The target is a GK1464-like domain-containing protein, with this sequence: MENVSIDQIMNDLQESFRPLMDKYDIDDIGTFEEEGQDQHYYVGYTVRKDGRVYMVHMPFTKNADGQLSLARQEWTVETDDPTDEDLGGFPTIDAVFEHLFK

Our starting minibinder has this one: QNYPVYFRIRVPVKEDEEKLPNKKLIFEVEGIKATVYKKKGYLYANLEGYEPKKYTREEIREIQLKAIERYLEILRQ

Backbone model:
Amino acid sequence: MENVSIDQIMNDLQESFRPLMDKYDIDDIGTFEEEGQDQHYYVGYTVRKDGRVYMVHMPFTKNADGQLSLARQEWTVETDDPTDEDLGGFPTIDAVFEHLFK
Amino acid sequence: QNYPVYFRIRVPVKEDEEKLPNKKLIFEVEGIKATVYKKKGYLYANLEGYEPKKYTREEIREIQLKAIERYLEILRQ
């Protein structure tokens, strides 16, 4: 995987907003990012549907120049409810949204 | 127009913080909405609703850390 800037990834995610909102009847969508431990960086979407907030993200490794490369082809799903369990193991964003909303 | 952005940080929970309740709090820090909670060994601060072009990521990190400090201060009262 080639290294890319964080801003480039965010721009790429924005191009998918309308298709994803239309396909899965999502009420609101935005980008998600989190700087993690041990050079890990998590990137994806925050979506709102039916009064619930979901944070869905993939892990990247950040190099010394601040660029990202994909660490693992796996989407993780979290909610903003601290009692909910995180879900992982999704190979694509469509697999996530089909599990959550279909 | 600008898209919504969400920027979260996680910080390991310290030993003396493990006894605090698992309570989600929502408040503003420096005019930015923060959602802060404790989950599975981490404190999380998720900032949203700000204009991404007005802040560097370092500035947002400082605000995330302030949100965590306020959360702990509130829970210890």

All the structures and binding changes we discuss are computed predictions, not laboratory observations.

The first mutant changes binder Val5 to Gln, and this is expected to weaken the complex with the target. Position 5 lies in the binder's first strand, between residues whose backbones hydrogen-bond to the target. Valine only grazes target Thr31, and glutamine does the same, so the contacts don't explain the loss. Perhaps the branched valine is better at holding a strand in shape. We keep it in the parent sequence, by which I mean the best design so far.

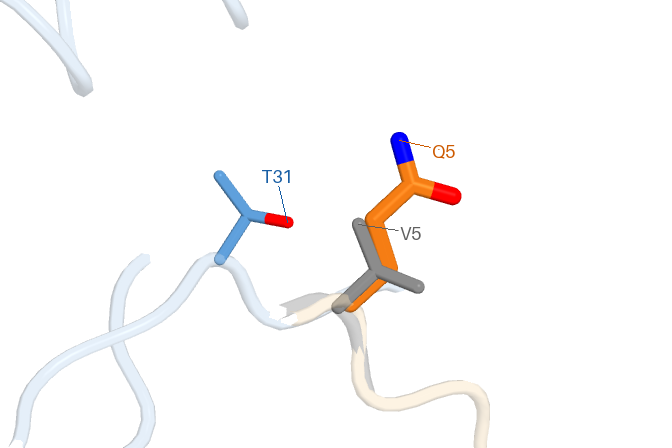
Binder Val5 to Gln beside target Thr31, with the old side chain in gray, the new one in orange and the target in blue. The close-ups each come from a single predicted structure, whose polar contacts are dashed; a bond that most other predictions lack is treated as absent in the text.

Now the binder is altered by Asn46 to Arg, in its fourth strand, and its predicted grip on the target tightens. The asparagine hardly reaches target Met55. Arginine, longer and positively charged, forms a salt bridge with target Asp80, which plausibly outweighs the cost of coming near the like charge of target Arg48. Elsewhere, binder Pro12 settles against target Gln37, while binder Arg57 lets go of target Ile6 and Asp7. We carry Arg46 forward.

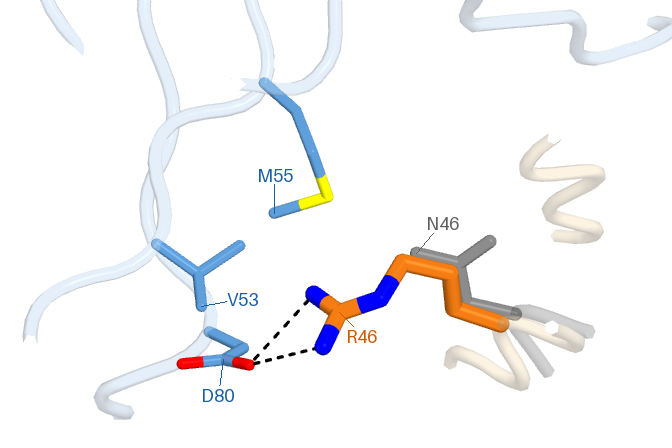
Binder Asn46 to Arg, with target Val53, Met55 and Asp80.

On this new parent sequence we try Val5 to Gln again, and in the prediction it appears to impair binding. This time the glutamine trades valine's faint contact with target Thr31 for a hydrogen bond to target Glu33, while binder Arg10 stops resting against target Glu34. So a new hydrogen bond need not be a net gain, and valine's preference for strands may matter more. Valine stays.

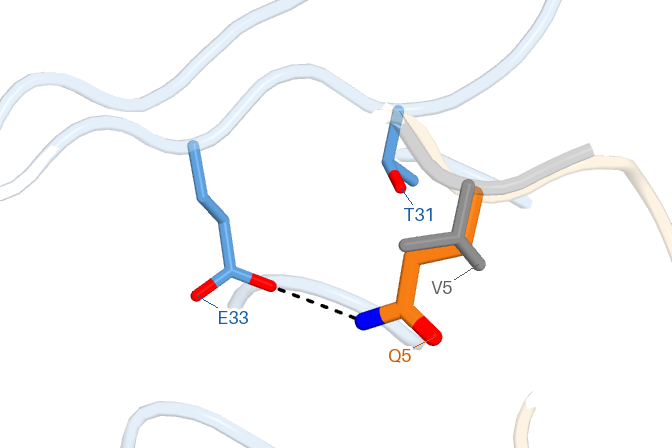
Binder Val5 to Gln, with target Thr31 and Glu33.

Take binder Pro4 to Ala, in the loop leading into the first strand: the computed affinity goes down. Proline's ring lies against target Ile29 and Gly30, and its backbone hydrogen-bonds to that of target Thr31. Alanine preserves the backbone bond but gives up the ring's contacts. Losing that small nonpolar patch is a likely cause, and we retain the proline.

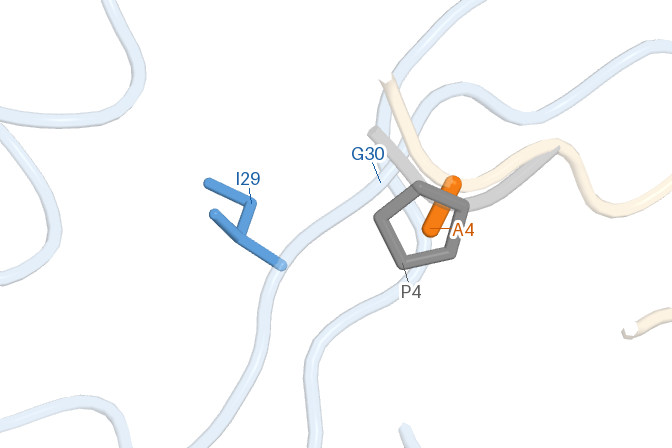
Binder Pro4 to Ala, with target Ile29 and Gly30.

In the binder's first helix, we come to Ile63 to Leu. Relative to the parent sequence, this makes a predicted equivalent binder. The two side chains are equal in size and both hydrophobic, differing in where they branch, and neither has a lasting contact with the target. The edit is not carried forward.

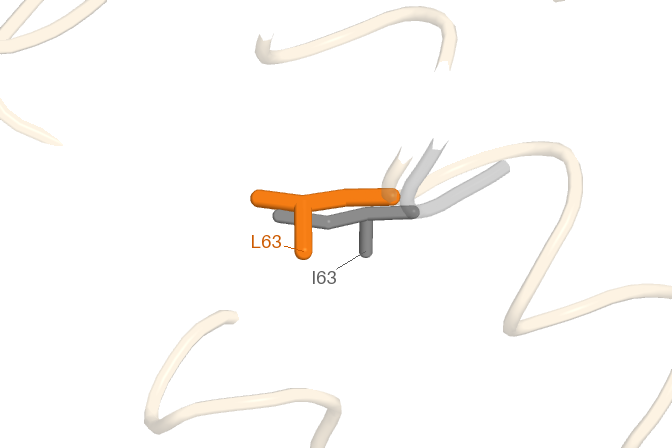
Binder Ile63 to Leu, with no target residue near enough to draw.

The binder with Gly49 to Ile, in the fourth strand, is predicted to outbind the parent sequence by a large margin. Yet neither residue makes steady contact with the target. The differences lie elsewhere: binder Arg46 is no longer close to the like charge of target Arg48, binder Pro4 comes off target Gly30, and binder Arg10 loses its close fit against target Glu34.

Those changes don't readily explain so large a gain. Glycine is flexible and generally poor in strands, whereas isoleucine favors them, so one reasonable inference is that the edit firms up the sheet that presents the binding residues. Ile49 joins Arg46 in the parent sequence.

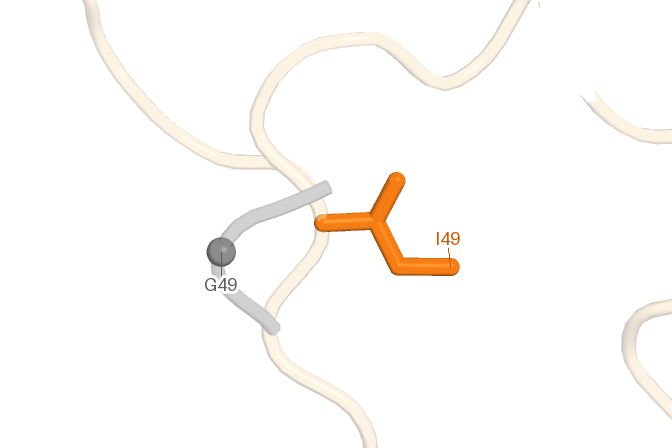
Binder Gly49 to Ile, with the old binder laid onto the new pose and no target residue near enough to draw.

Back in the first strand, binder Arg8 to Glu is expected to weaken the complex. Consider how much this arginine does. It lies against target Phe32, Glu34 and Met55, pairs its backbone with target Glu33, and forms salt bridges with target Glu34 and Glu78. Glutamate keeps the backbone bond and the contact with Phe32 and Glu34, but it loses Met55 and puts a negative charge beside those same acids. Attraction presumably turns into repulsion, and we keep the arginine.

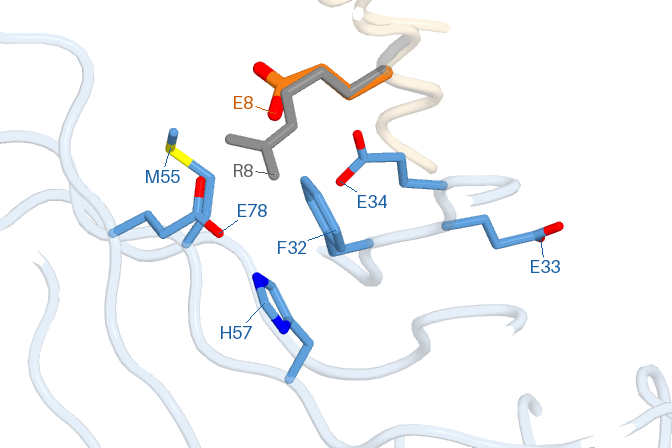
Binder Arg8 to Glu, with target Phe32, Glu33, Glu34, Met55, His57 and Glu78.

Next the binder is altered by Arg46 to Met, and its modelled grip stays about as it was. In this parent sequence, the arginine leans on target Met55 and pairs with target Asp80. Methionine gives up the salt bridge but touches target Phe32 as well as Met55, while binder Arg8 loses its own contact with Met55. Hydrophobic contact may be compensating for the missing charge pair. With no clear gain, Arg46 remains.

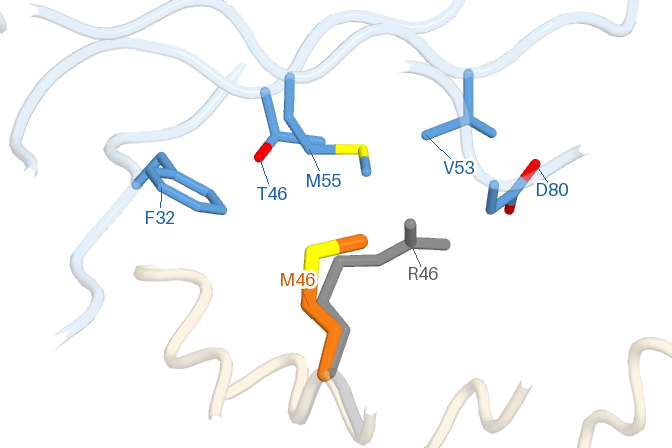
Binder Arg46 to Met, with target Phe32, Thr46, Val53, Met55 and Asp80.

Asn22 to Phe, in a binder loop, appears to have essentially no effect on predicted binding. The asparagine already rests on target Pro82. Aromatic rings often sit well against proline, but here the phenylalanine simply keeps the same partner and finds no new one. We stay with asparagine.

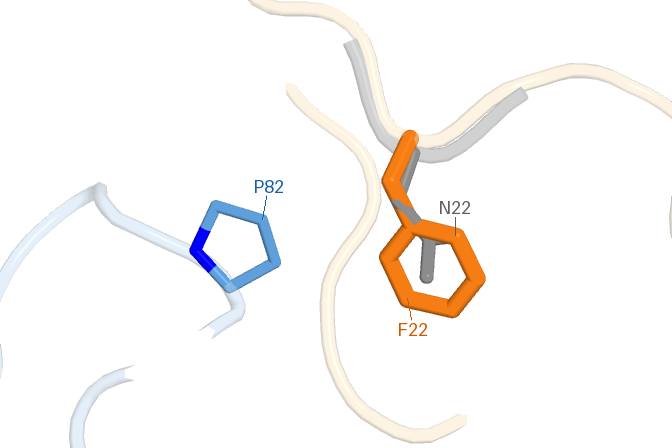
Binder Asn22 to Phe, with target Pro82.

We return to binder Pro4 to Ala, now with Ile49 in place, and the computed affinity is about level. In this parent sequence, proline's only steady contact is the backbone hydrogen bond to target Thr31, which alanine makes too. The ring had contacts to lose earlier and has none now, which may be why the same edit fares differently. The value of a residue depends on its background. Proline is retained.

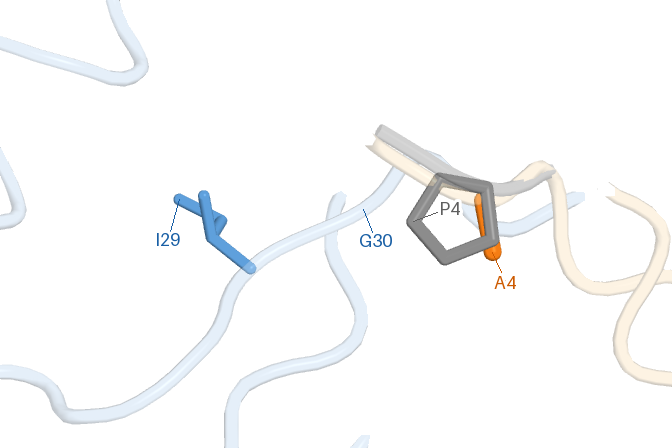
Binder Pro4 to Ala, beside target Ile29 and Gly30.

Relative to the parent sequence, Arg8 to Phe makes the binder a poorer predicted partner for the target. The ring preserves the contacts with target Phe32, Glu34 and Met55, and the backbone still bonds to target Glu33. What disappears is the charge pairing with target Glu34 and Glu78. This suggests that filling the space is not enough, and that a site edged with acids also needs a polar group. The edit is dropped.

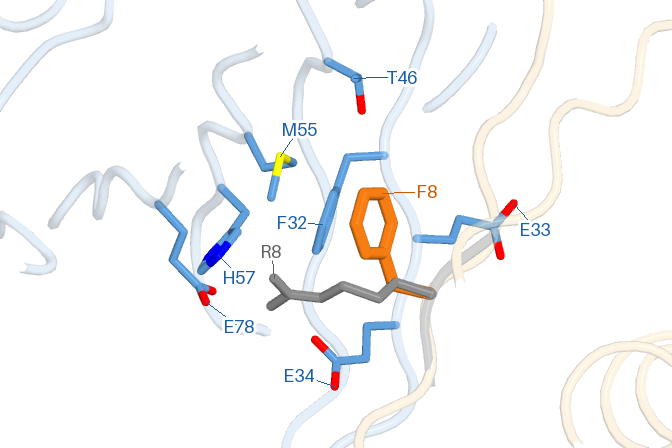
Binder Arg8 to Phe, among target residues including Phe32, Glu34, Met55 and Glu78.

The binder with Arg57 to Lys, in the first helix, roughly matches the parent sequence in predicted affinity. Arginine forms a salt bridge with target Glu33; the shorter lysine keeps the charge but loses the bridge, and only brushes target Tyr41. Meanwhile binder Pro4 regains target Gly30, and binder Arg10 loses a backbone hydrogen bond to target Gln37. This salt bridge seems dispensable, at least with a positive residue still in place. We keep Arg57.

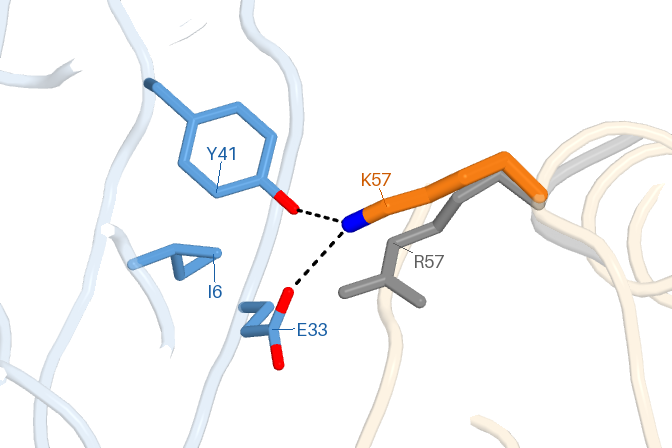
Binder Arg57 to Lys, with target Ile6, Glu33 and Tyr41.

Now consider binder Arg8 to Tyr, which is expected to leave the strength of the complex about unchanged. Like phenylalanine, tyrosine loses the salt bridges while keeping the contacts with target Phe32, Glu34 and Met55 and the backbone bond to target Glu33. But it has a hydroxyl, and it hydrogen-bonds to target Thr46. In addition, binder Val5 closes in on target Thr31 and Glu33, and binder Arg57 gains a hydrogen bond to target Tyr41.

Since the two aromatic mutants differ only by that hydroxyl, it probably makes up for the lost charge, either directly or through these adjustments. The parent sequence keeps Arg8.

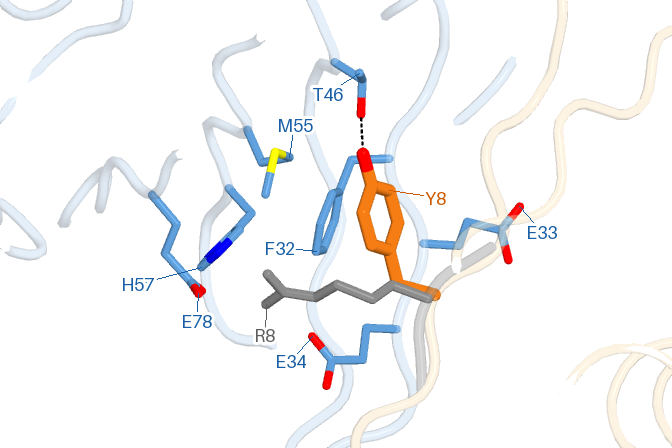
Binder Arg8 to Tyr, among target residues including Phe32, Glu34, Thr46, Met55 and Glu78.

When the binder is altered by Arg46 to Leu, its predicted hold on the target stays much the same. Leucine behaves as methionine does, giving up target Asp80 and nestling against target Phe32 and Met55. Binder Tyr6 also gains contact with target Thr31, and binder Thr35 with target Asp80. Position 46 apparently can use either the acid or the hydrophobic patch beside it. We continue with arginine.

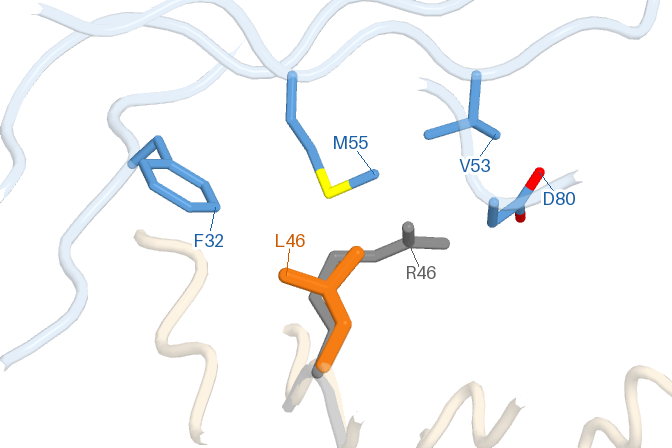
Binder Arg46 to Leu, with target Phe32, Val53, Met55 and Asp80.

In a binder loop, Lys24 to Asn appears to make little difference to computed binding. Lysine lies along target Asp80 and forms a salt bridge with it. The shorter, neutral asparagine hydrogen-bonds to the backbone of that same residue instead. One polar interaction seems to stand in for another, and the lysine stays.

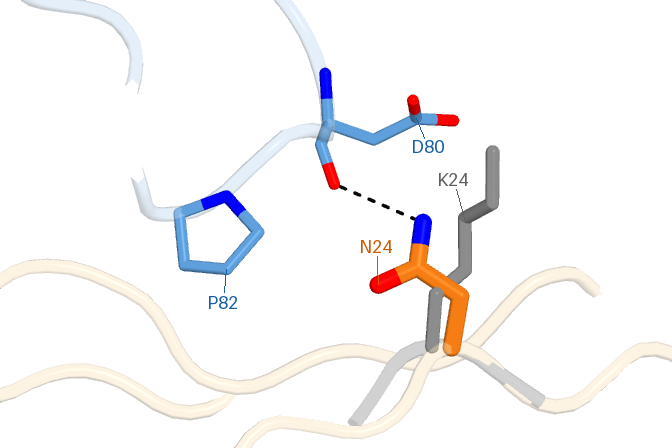
Binder Lys24 to Asn, with target Asp80 and Pro82.

At the same position we try Lys24 to Arg, and the predicted affinity is essentially flat. Arginine keeps both the close contact and the salt bridge with target Asp80, and adds a hydrogen bond to its backbone. You might expect these to add up, but polar groups in a loop often exchange bonds to water for bonds to protein with little net benefit. The edit is not adopted.

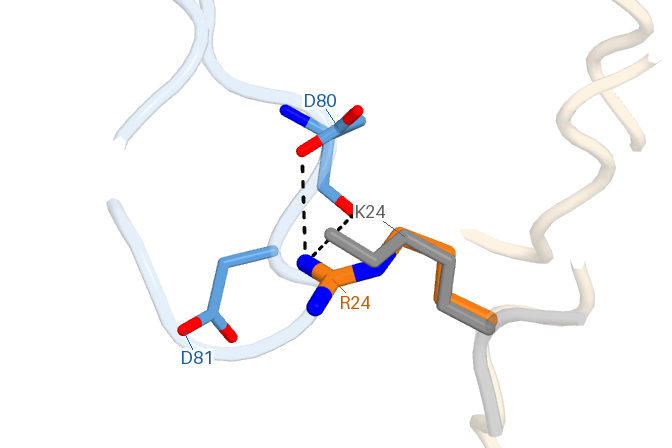
Binder Lys24 to Arg, with target Asp80 and Asp81.

Relative to the parent sequence, Val11 to Ile in the first strand gives a binder of about equal modelled strength. Valine only skims target Gln37, and isoleucine, one carbon larger, does no more. Both suit a strand, so there is little here to tell them apart. We leave valine in place.

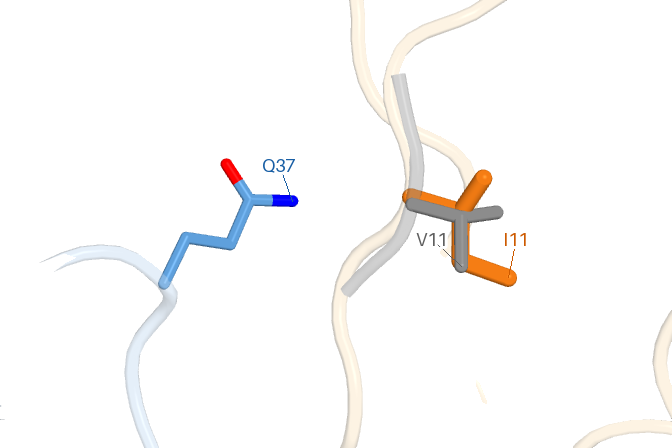
Binder Val11 to Ile, with target Gln37.

The binder with Tyr37 to His, in the third strand, is predicted to underperform the parent sequence. Both rings sit against target Asp80, so the direct partner is unchanged. The losses are next door: binder Lys39 comes away from target Asp81, and binder Lys40 loses its salt bridge with target Glu85. The larger tyrosine may help position this part of the binder against the target's acidic loop. We keep it.

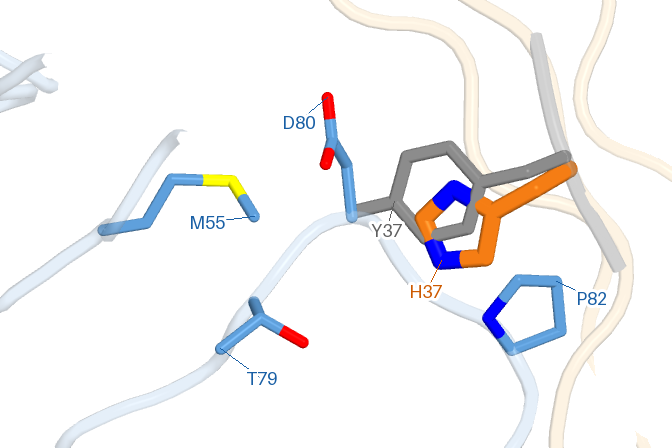
Binder Tyr37 to His, with target Met55, Thr79, Asp80 and Pro82.

One residue along that strand, binder Lys38 to Arg is expected to leave the complex about as strong as before. Either side chain makes only glancing contact with target Pro82, and the charge is conserved. Binder Asn22 loses its contact with Pro82, at no evident cost. Lysine remains.

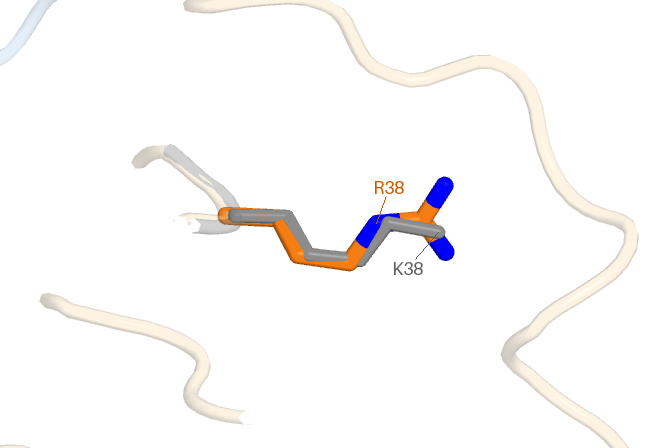
Binder Lys38 to Arg, with no target residue near enough to draw.

The best design overall therefore carries Asn46 to Arg and Gly49 to Ile. It is predicted to bind far better than the starting design, and its interface is modelled with confidence.

Here is its sequence: QNYPVYFRIRVPVKEDEEKLPNKKLIFEVEGIKATVYKKKGYLYARLEIYEPKKYTREEIREIQLKAIERYLEILRQ

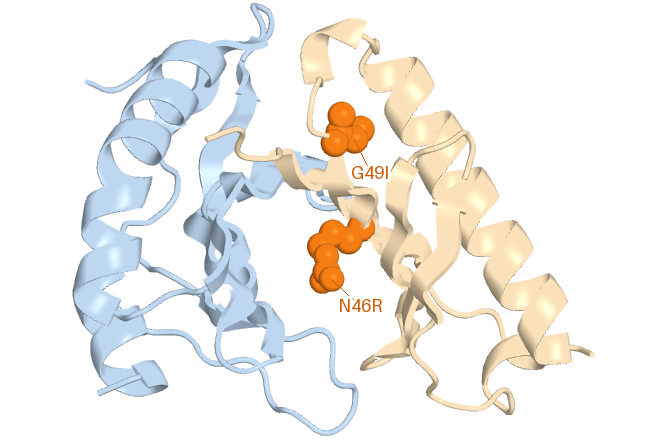
The whole final complex, with the target in pale blue, the binder in pale orange and the side chains that differ from the start as orange spheres.

So what does this target want from a binder? The predictions favor a strand laid alongside its own, with the backbones of binder Pro4, Tyr6 and Arg8 bonded to the stretch from target Thr31 to Glu33. Binder Tyr3, Tyr6 and Phe7 add aromatic contacts, though no edit tests them. At binder position 8, the predictions favor a large side chain that covers target Phe32 and Met55 and ends in a suitable polar group: arginine for target Glu34 and Glu78, or tyrosine for target Thr46.

At binder position 46, they favor arginine reaching target Asp80, with methionine or leucine doing about as well on the neighboring hydrophobic patch. The target's acidic loop, from Asp80 to Asp86, is met by binder Lys24, Lys39 and Lys40, with tyrosine preferred at position 37, and position 24 also accepts asparagine or arginine. The largest predicted gain comes from isoleucine in place of glycine at binder position 49, so look at the strands supporting an interface as well as the residues touching the target.

The binder edits to avoid, according to these predictions, are a negative charge or a purely nonpolar ring at position 8, glutamine for the valine at 5, histidine at 37, and removing Pro4 when its ring is resting on the target.